Our target is an archaeal DUF1947 domain-containing protein: MICLSNGVVRVLKLKRRHFLKRSEVKKLSEEAHQFLGVVIPSEDIEVAFTQDDDEVYFHHGQPLLIRRGGKLFPSLKSLLAGSLTLPKVVVDMGAVPHVTNGADVMLPGIRAVDGAVKAGSLVVVVDEKHGKPLAVGESLLDTEAIKSGGKGKAIKNLHWIGDDYWLLGKAE

Our starting binder is a nanobody: QLQLVESGGGLVQAGGSLRLSCTASGSTLLMGWFRQGPGKEREFVAVINYFGNRAYYVDSVKGRFTISRDNAKNTLYLQMNSLKSEDTAVYYCAAIDLDYPGLEYWGKGTRVTVSS

Modelled complex:
Amino acid sequence: MICLSNGVVRVLKLKRRHFLKRSEVKKLSEEAHQFLGVVIPSEDIEVAFTQDDDEVYFHHGQPLLIRRGGKLFPSLKSLLAGSLTLPKVVVDMGAVPHVTNGADVMLPGIRAVDGAVKAGSLVVVVDEKHGKPLAVGESLLDTEAIKSGGKGKAIKNLHWIGDDYWLLGKAE
Amino acid sequence: QLQLVESGGGLVQAGGSLRLSCTASGSTLLMGWFRQGPGKEREFVAVINYFGNRAYYVDSVKGRFTISRDNAKNTLYLQMNSLKSEDTAVYYCAAIDLDYPGLEYWGKGTRVTVSS
């Protein structure tokens, strides 16, 4: 059976791409450290803007950080490369196609969670077989609530393999 | 190791049509087409999600090319209509392995030549 997509989505268009000044890199670095607990490169950071004035930060041609609606988070490309890290939420393999299609993560799909997650924290959703980053999400629950199990939404999916932001940083 | 094999390339006159196929040796998540023209860098052409209900195209092919997939056959398609000389390239299939997400695999490519 051949399935044709009826929902065509435009690839993100980027405008006003330029290298950050040293002071801007320092400011971004402080924000990334304070809110994400990550260390970013001290130079050679570019910023580009989407049609909605969201921001994508690049380092050596690869997406590093994304700012959407004022919220800063790592790109999946940076998490896959290991250059940035986030607390992990492990999902079963049955969840993988849904998460990589943009679905939120529901409690029954979670197999494990890192110990220091709070509601509102950013997490990386990983598969249980190989621990590979699938998505960046915002946890709606703390670690204890997730471990208690039950029904309902646990992680809001913000950025996933194959989304608009993933497609910006095609690796070679 | 996931293997991808493209077929369907060839010589076609401007305004003509071709259909490319790519068969994967296993289950895939994201699948897509890329191309490399003479003296140019490899560029994105189209990509389709696992469920086949979302597709993304580079602007230069939008309305002319259609990406589709058949998961029962592990096969990706690219229907190319209204071909232009600038579509001349080697077309590559790419996919993400469902069983090892995060790794991208590539085919060896199929050559498309559009004559004016």

We number residues sequentially along each chain, without an antibody scheme. Every structure and binding effect here is a computed prediction rather than a measurement.

The site spans several parts of the target. One helix offers V96, P97, H98 and N101, and another offers D164, W166 and L167, just beyond G162. A charged loop runs between D127 and L134, and an N-terminal stretch carries V8, V9 and V11. We compare each variant with its parent, the best design so far.

## Variant 1

We begin with A55→T and Y56→I. The alanine's backbone pairs with target G7 and V9, while the tyrosine lies against V9, R10, V11 and L167 and hydrogen-bonds to D164.

Predicted affinity increases, and both substitutions carry forward. The binder shifts: T55 has no steady partner, I56 touches target V11, and binder R54 gains a hydrogen bond to the target's G162 backbone. The benefit may come from this repositioning, since the substituted residues themselves lose contacts.

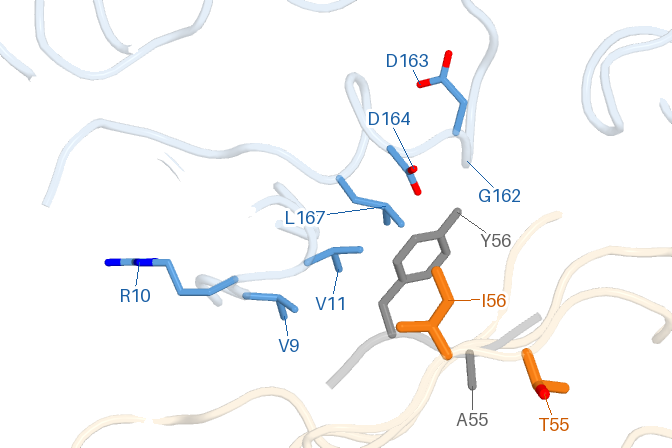
A55→T and Y56→I, with old side chains gray, new ones orange, and target residues including V9, V11 and D164 blue. These views use one predicted model apiece and draw its polar contacts as dashes; the text counts only contacts that most of the models share.

## Variant 2

Next come N53→R and Y100→R. Binder N53 only grazes target N101, and Y100 rests against target H130.

The pair decreases predicted affinity, so the parent stays. R100 still meets H130, and R53 finds no lasting partner. These contacts do not explain the decline.

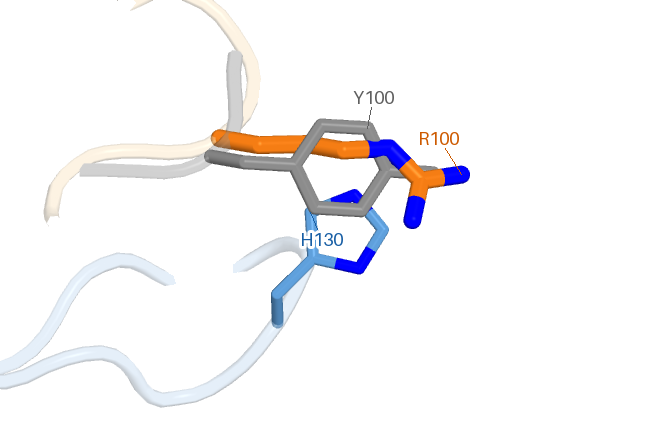
Y100→R beside target H130.

## Variant 3

Now we combine Y50→L, N53→R and R54→E. Y50 touches target P97, N53 skims target N101, and R54 bonds to the target's G162 backbone and forms a salt bridge with D164.

Predicted affinity decreases sharply. In a shifted pose, L50 keeps P97, R53 is unengaged, and E54 lies against target N101. The charge reversal is a likely culprit, because glutamate cannot replace arginine opposite an aspartate, though it is not tested alone.

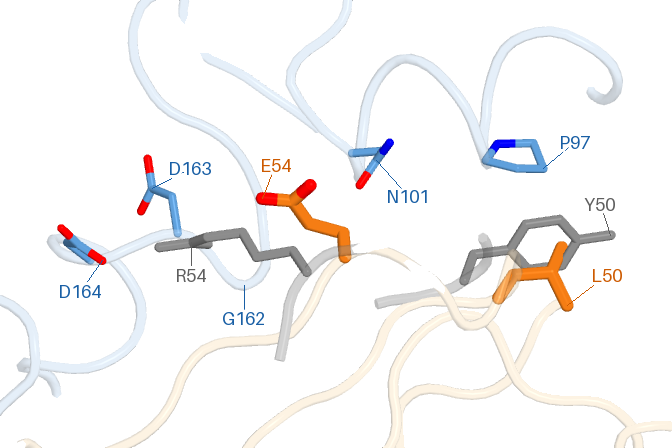
R54→E and Y50→L with target P97, N101, G162 and D164.

## Variant 4

Here the substitutions are D99→A, Y100→N and L103→E. D99 pairs with target K129, Y100 touches target H130, and L103 has no regular partner.

This becomes the parent, because predicted affinity increases. A99 makes a backbone hydrogen bond to H130, which N100 also touches. Target K132 gains a hydrogen bond from N100 and a salt bridge from E103, and the shifted binder reaches target M1, C3 and L4. Together these gains plausibly outweigh the lost K129 bridge.

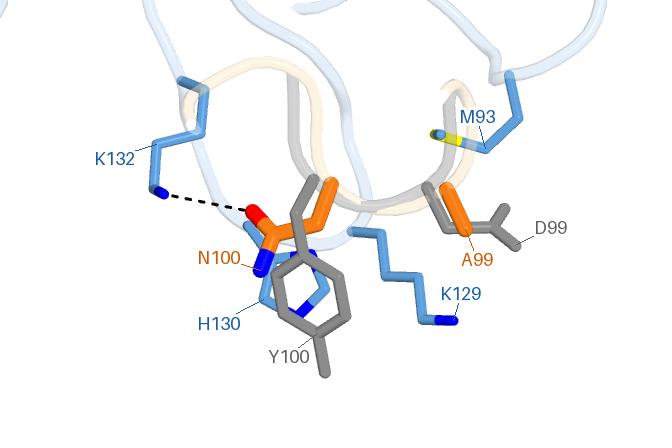
D99→A and Y100→N near target K129, H130 and K132.

## Variant 5

A99→D restores the aspartate, alongside E104→F. A99 bonds through its backbone to target H130, while E104 touches target C3 and L4 and hydrogen-bonds to L4 and S5.

Predicted affinity increases, and we carry both forward. D99 recovers the K129 salt bridge while keeping the backbone bond. F104 settles on target W166 and A171, and in the new pose E103 pairs with target K77. Both the restored charge pair and the aromatic packing could contribute.

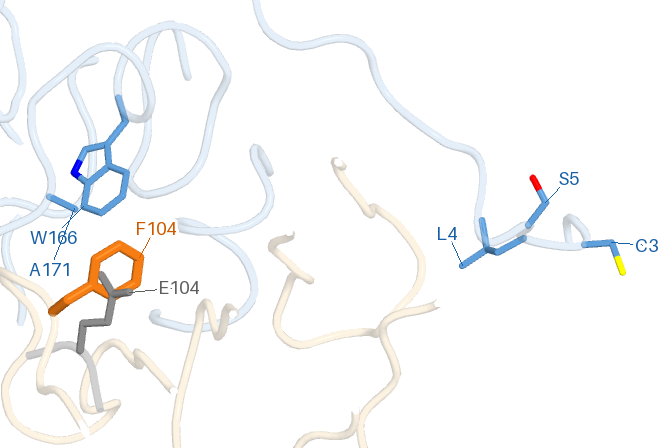
E104→F with target C3, L4, S5, W166 and A171.

## Variant 6

We turn to L29→R and L30→I. The first leucine sits on target V96 and P97, the second on target G162 and W166.

There is a large decrease in predicted affinity, and the binder cannot be placed reliably. With no contacts to inspect, we can only suspect that a charge and a differently branched side chain fit these nonpolar surfaces poorly.

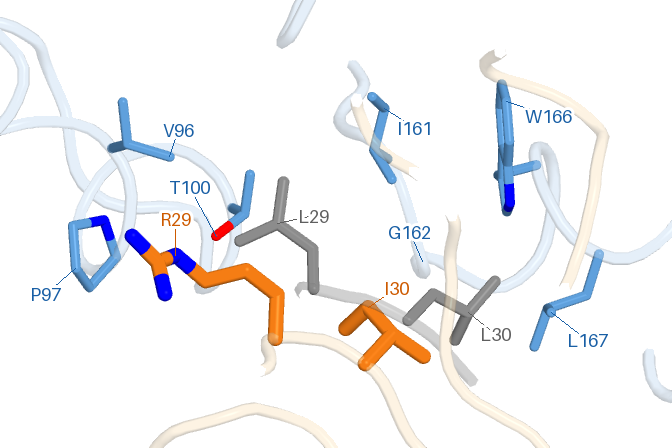
L29→R and L30→I, shown with target V96, P97, G162 and W166.

## Variant 7

N53→V and L98→R alter two marginal contacts. N53 brushes target N6 and N101, and L98 brushes target M93, V96 and P97.

Predicted affinity decreases. R98 now leans on P97, but V53 holds nothing and binder F104 loses target A171. Placing a charge beside a hydrophobic patch may cost more than the added contact returns.

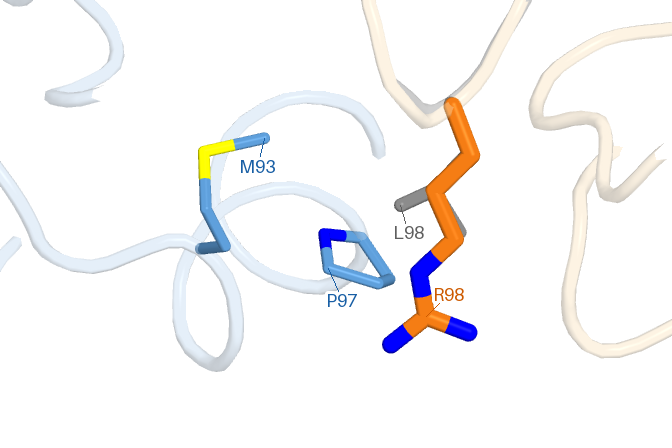
L98→R near target M93 and P97.

## Variant 8

Consider L29→Y with G102→D. L29 covers target V96 and P97, while G102 scarcely reaches target L80 and W166.

The result is a steep decrease in predicted affinity. Y29 keeps its partners, and D102 even forms salt bridges with target K77 and K170. But the binder moves, losing the bridge from R54 to target D164 and the backbone bond from D99 to target H130. The larger residues may be gaining local contacts at the expense of the overall fit.

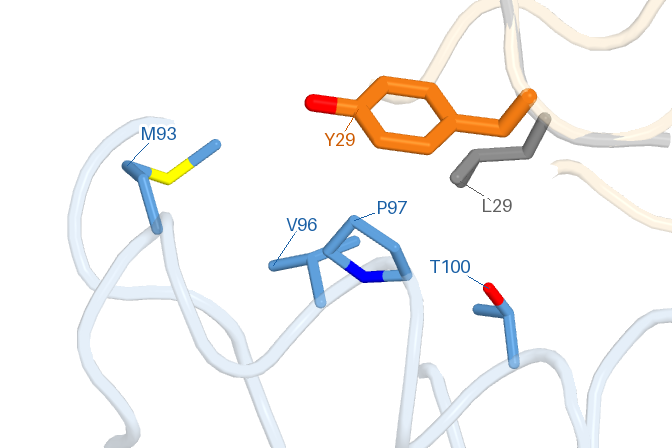
L29→Y against target V96 and P97.

## Variant 9

N49→D and F51→Q face the same target helix. N49 hydrogen-bonds to its N101, and F51 spreads across P97, H98 and N101.

Together they decrease predicted affinity. Both new residues only graze N101, and binder E103 loses its bridge to target K77. The helix seems to prefer an amide, which can donate a hydrogen bond, next to a broad ring.

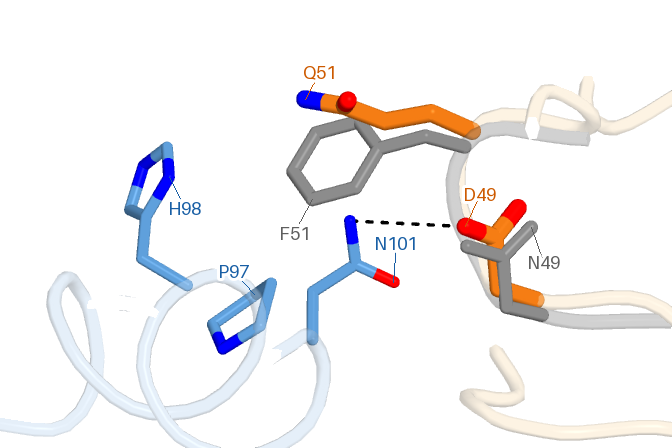
N49→D and F51→Q facing target P97, H98 and N101.

## Variant 10

At the same positions we try N49→Y and F51→K, again replacing the hydrogen bond to target N101 and the ring on P97, H98 and N101.

Predicted affinity decreases greatly. Y49 touches N101 and bonds to the target's G162 backbone, but K51 has no stable contact, and binder L29, L30 and Y50 each lose packing. Both variants here remove the phenylalanine, which suggests that it matters, although neither isolates it.

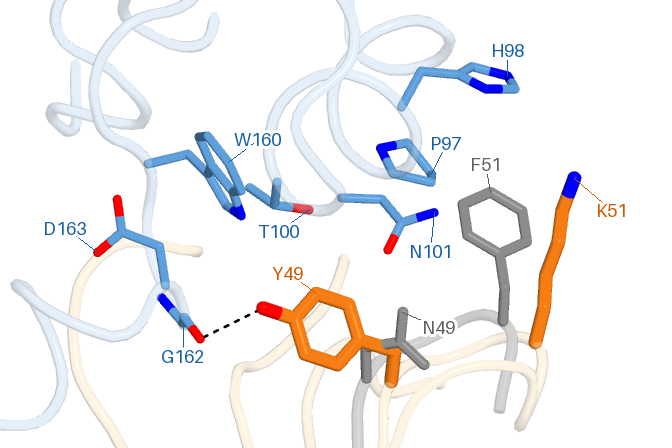
N49→Y and F51→K with target P97, H98, N101 and G162.

## Variant 11

This variant carries N53→S and E103→V. N53 lightly touches target N6 and N101, while E103 pairs with target K77 and rests on L80.

We see predicted affinity decrease substantially. S53 remains marginal, V103 loses hold of the target, and as the pose shifts, binder F104 and W106 lose target A171 and E172, respectively. The glutamate probably helps anchor this stretch, which a short, uncharged valine could not do in the same way.

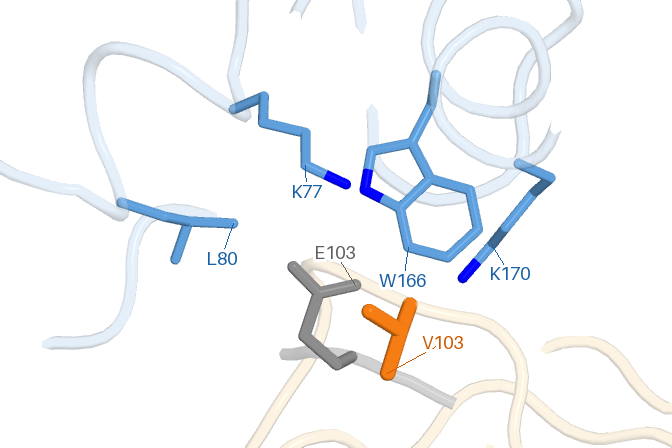
E103→V near target K77 and L80.

## Variant 12

Take G102→A and F104→R. The glycine skims target L80 and W166, and the phenylalanine lies on W166 and A171.

Relative to the parent, predicted affinity decreases. A102 contacts target L80 and K132. R104 keeps the ring's partners but brings a positive charge close to target K77, and binder E103 loses its bridge to that lysine. Repulsion is a plausible cause, though the alanine may share the blame.

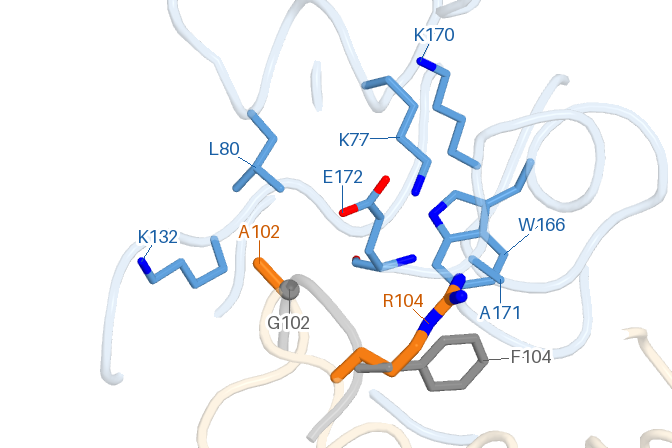
G102→A and F104→R among target K77, L80, K132, W166 and A171.

## Variant 13

Now N53→V accompanies P101→W. N53 sits at the fringe by target N6 and N101, and the proline nestles against target D127, K132 and L134.

Predicted affinity decreases markedly. V53 is unengaged, while W101 keeps the proline's partners and adds target V96, P133 and I161. Yet the binder shifts, and its N100, E103 and F104 all lose packing. The bulky ring likely pushes its own loop out of place.

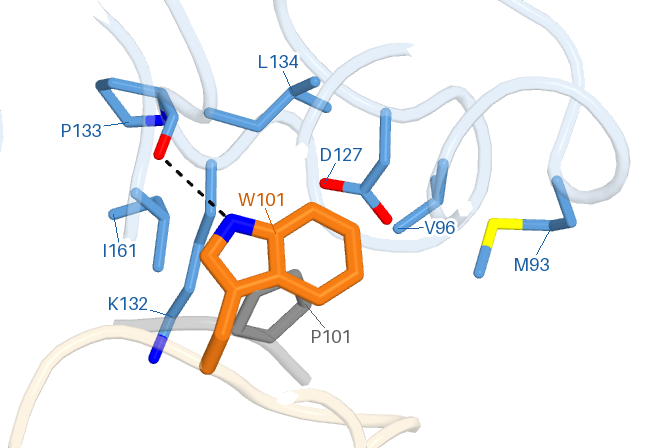
P101→W with target V96, D127, K132, L134 and I161.

## Variant 14

We combine Y50→L, N53→I and T55→S. Y50 touches target P97, and N53 grazes target N6 and N101. In this parent, T55 hydrogen-bonds to the backbone of target G7 and V9.

The combination decreases predicted affinity. L50 retains P97, but neither I53 nor S55 holds a steady contact. Threonine's branching favors an extended backbone, so serine may loosen the pairing, though the other substitutions could also matter.

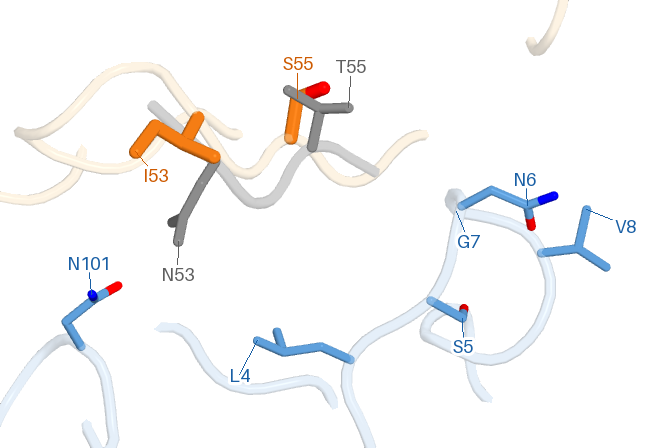
T55→S and N53→I near target N6, G7, V8 and N101.

## Variant 15

Here we have L30→A, I56→Y and P101→G. On the target, the leucine contacts G162 and W166, the isoleucine V9, and the proline D127, K132 and L134.

Predicted affinity decreases by a wide margin, and no trustworthy pose emerges. Trimming two packing residues and loosening the loop could explain this, but we cannot separate that from the returning tyrosine.

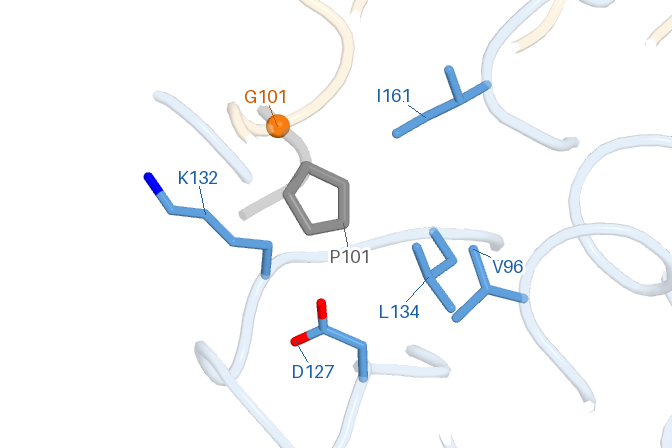
P101→G, shown with target D127, K132 and L134.

## Variant 16

N53→T is paired with P101→N. The old asparagine just reaches target N6 and N101, and the proline sits against target D127, K132 and L134.

A large decrease in predicted affinity follows. T53 hydrogen-bonds to target N101, and the binder's new asparagine to target K132. However, the pose changes, pulling binder L29 off target V96 and P97, and L30 off target W166. The new bonds apparently fail to replace the lost packing and the proline's rigidity.

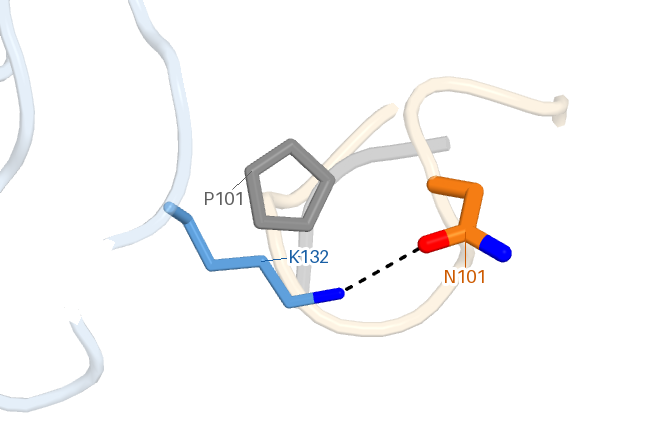
P101→N beside target K132, with the old binder laid onto the new pose.

## What this target wants

The best design is variant 5, whose predicted affinity is far above that of the start: QLQLVESGGGLVQAGGSLRLSCTASGSTLLMGWFRQGPGKEREFVAVINYFGNRTIYVDSVKGRFTISRDNAKNTLYLQMNSLKSEDTAVYYCAAIDLDNPGEFYWGKGTRVTVSS

It carries A55→T, Y56→I, Y100→N, L103→E and E104→F, and its interface is modelled with confidence.

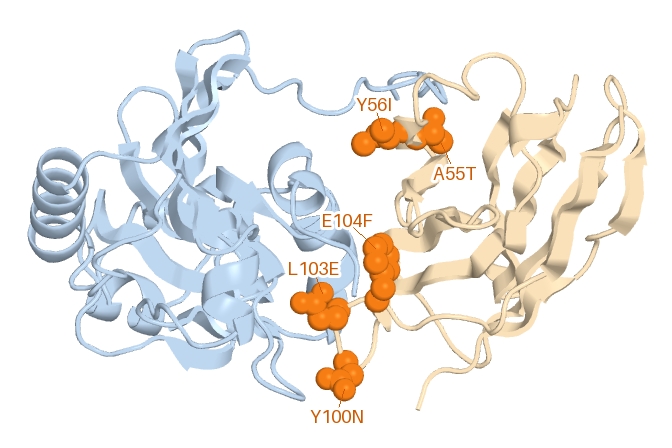
The whole complex, with the target pale blue, the binder pale orange, and side chains that differ from the start as orange spheres.

The predictions favor nonpolar packing on the target's helices: binder L29 on V96 and P97, Y50 and F51 around P97, and L30 and F104 on W166. They also favor matched charges, with binder R54 opposite target D164, D99 opposite K129, and E103 opposite K77. Neutral polar residues add hydrogen bonds, from binder N49 to target N101, N100 to K132, and T55 to the backbone of G7 and V9. At binder position 101, compact, rigid proline is preferred, since every variant replacing it fares much worse.

Because the substitutions come in groups, these individual roles remain inferences. Still, the predictions argue against placing like charges near target D164 or K77, against trading binder F51 for a polar residue, and against adding bulk at binder positions 29, 101 and 102. They favor preserving the fit across the whole site over collecting extra contacts at one position.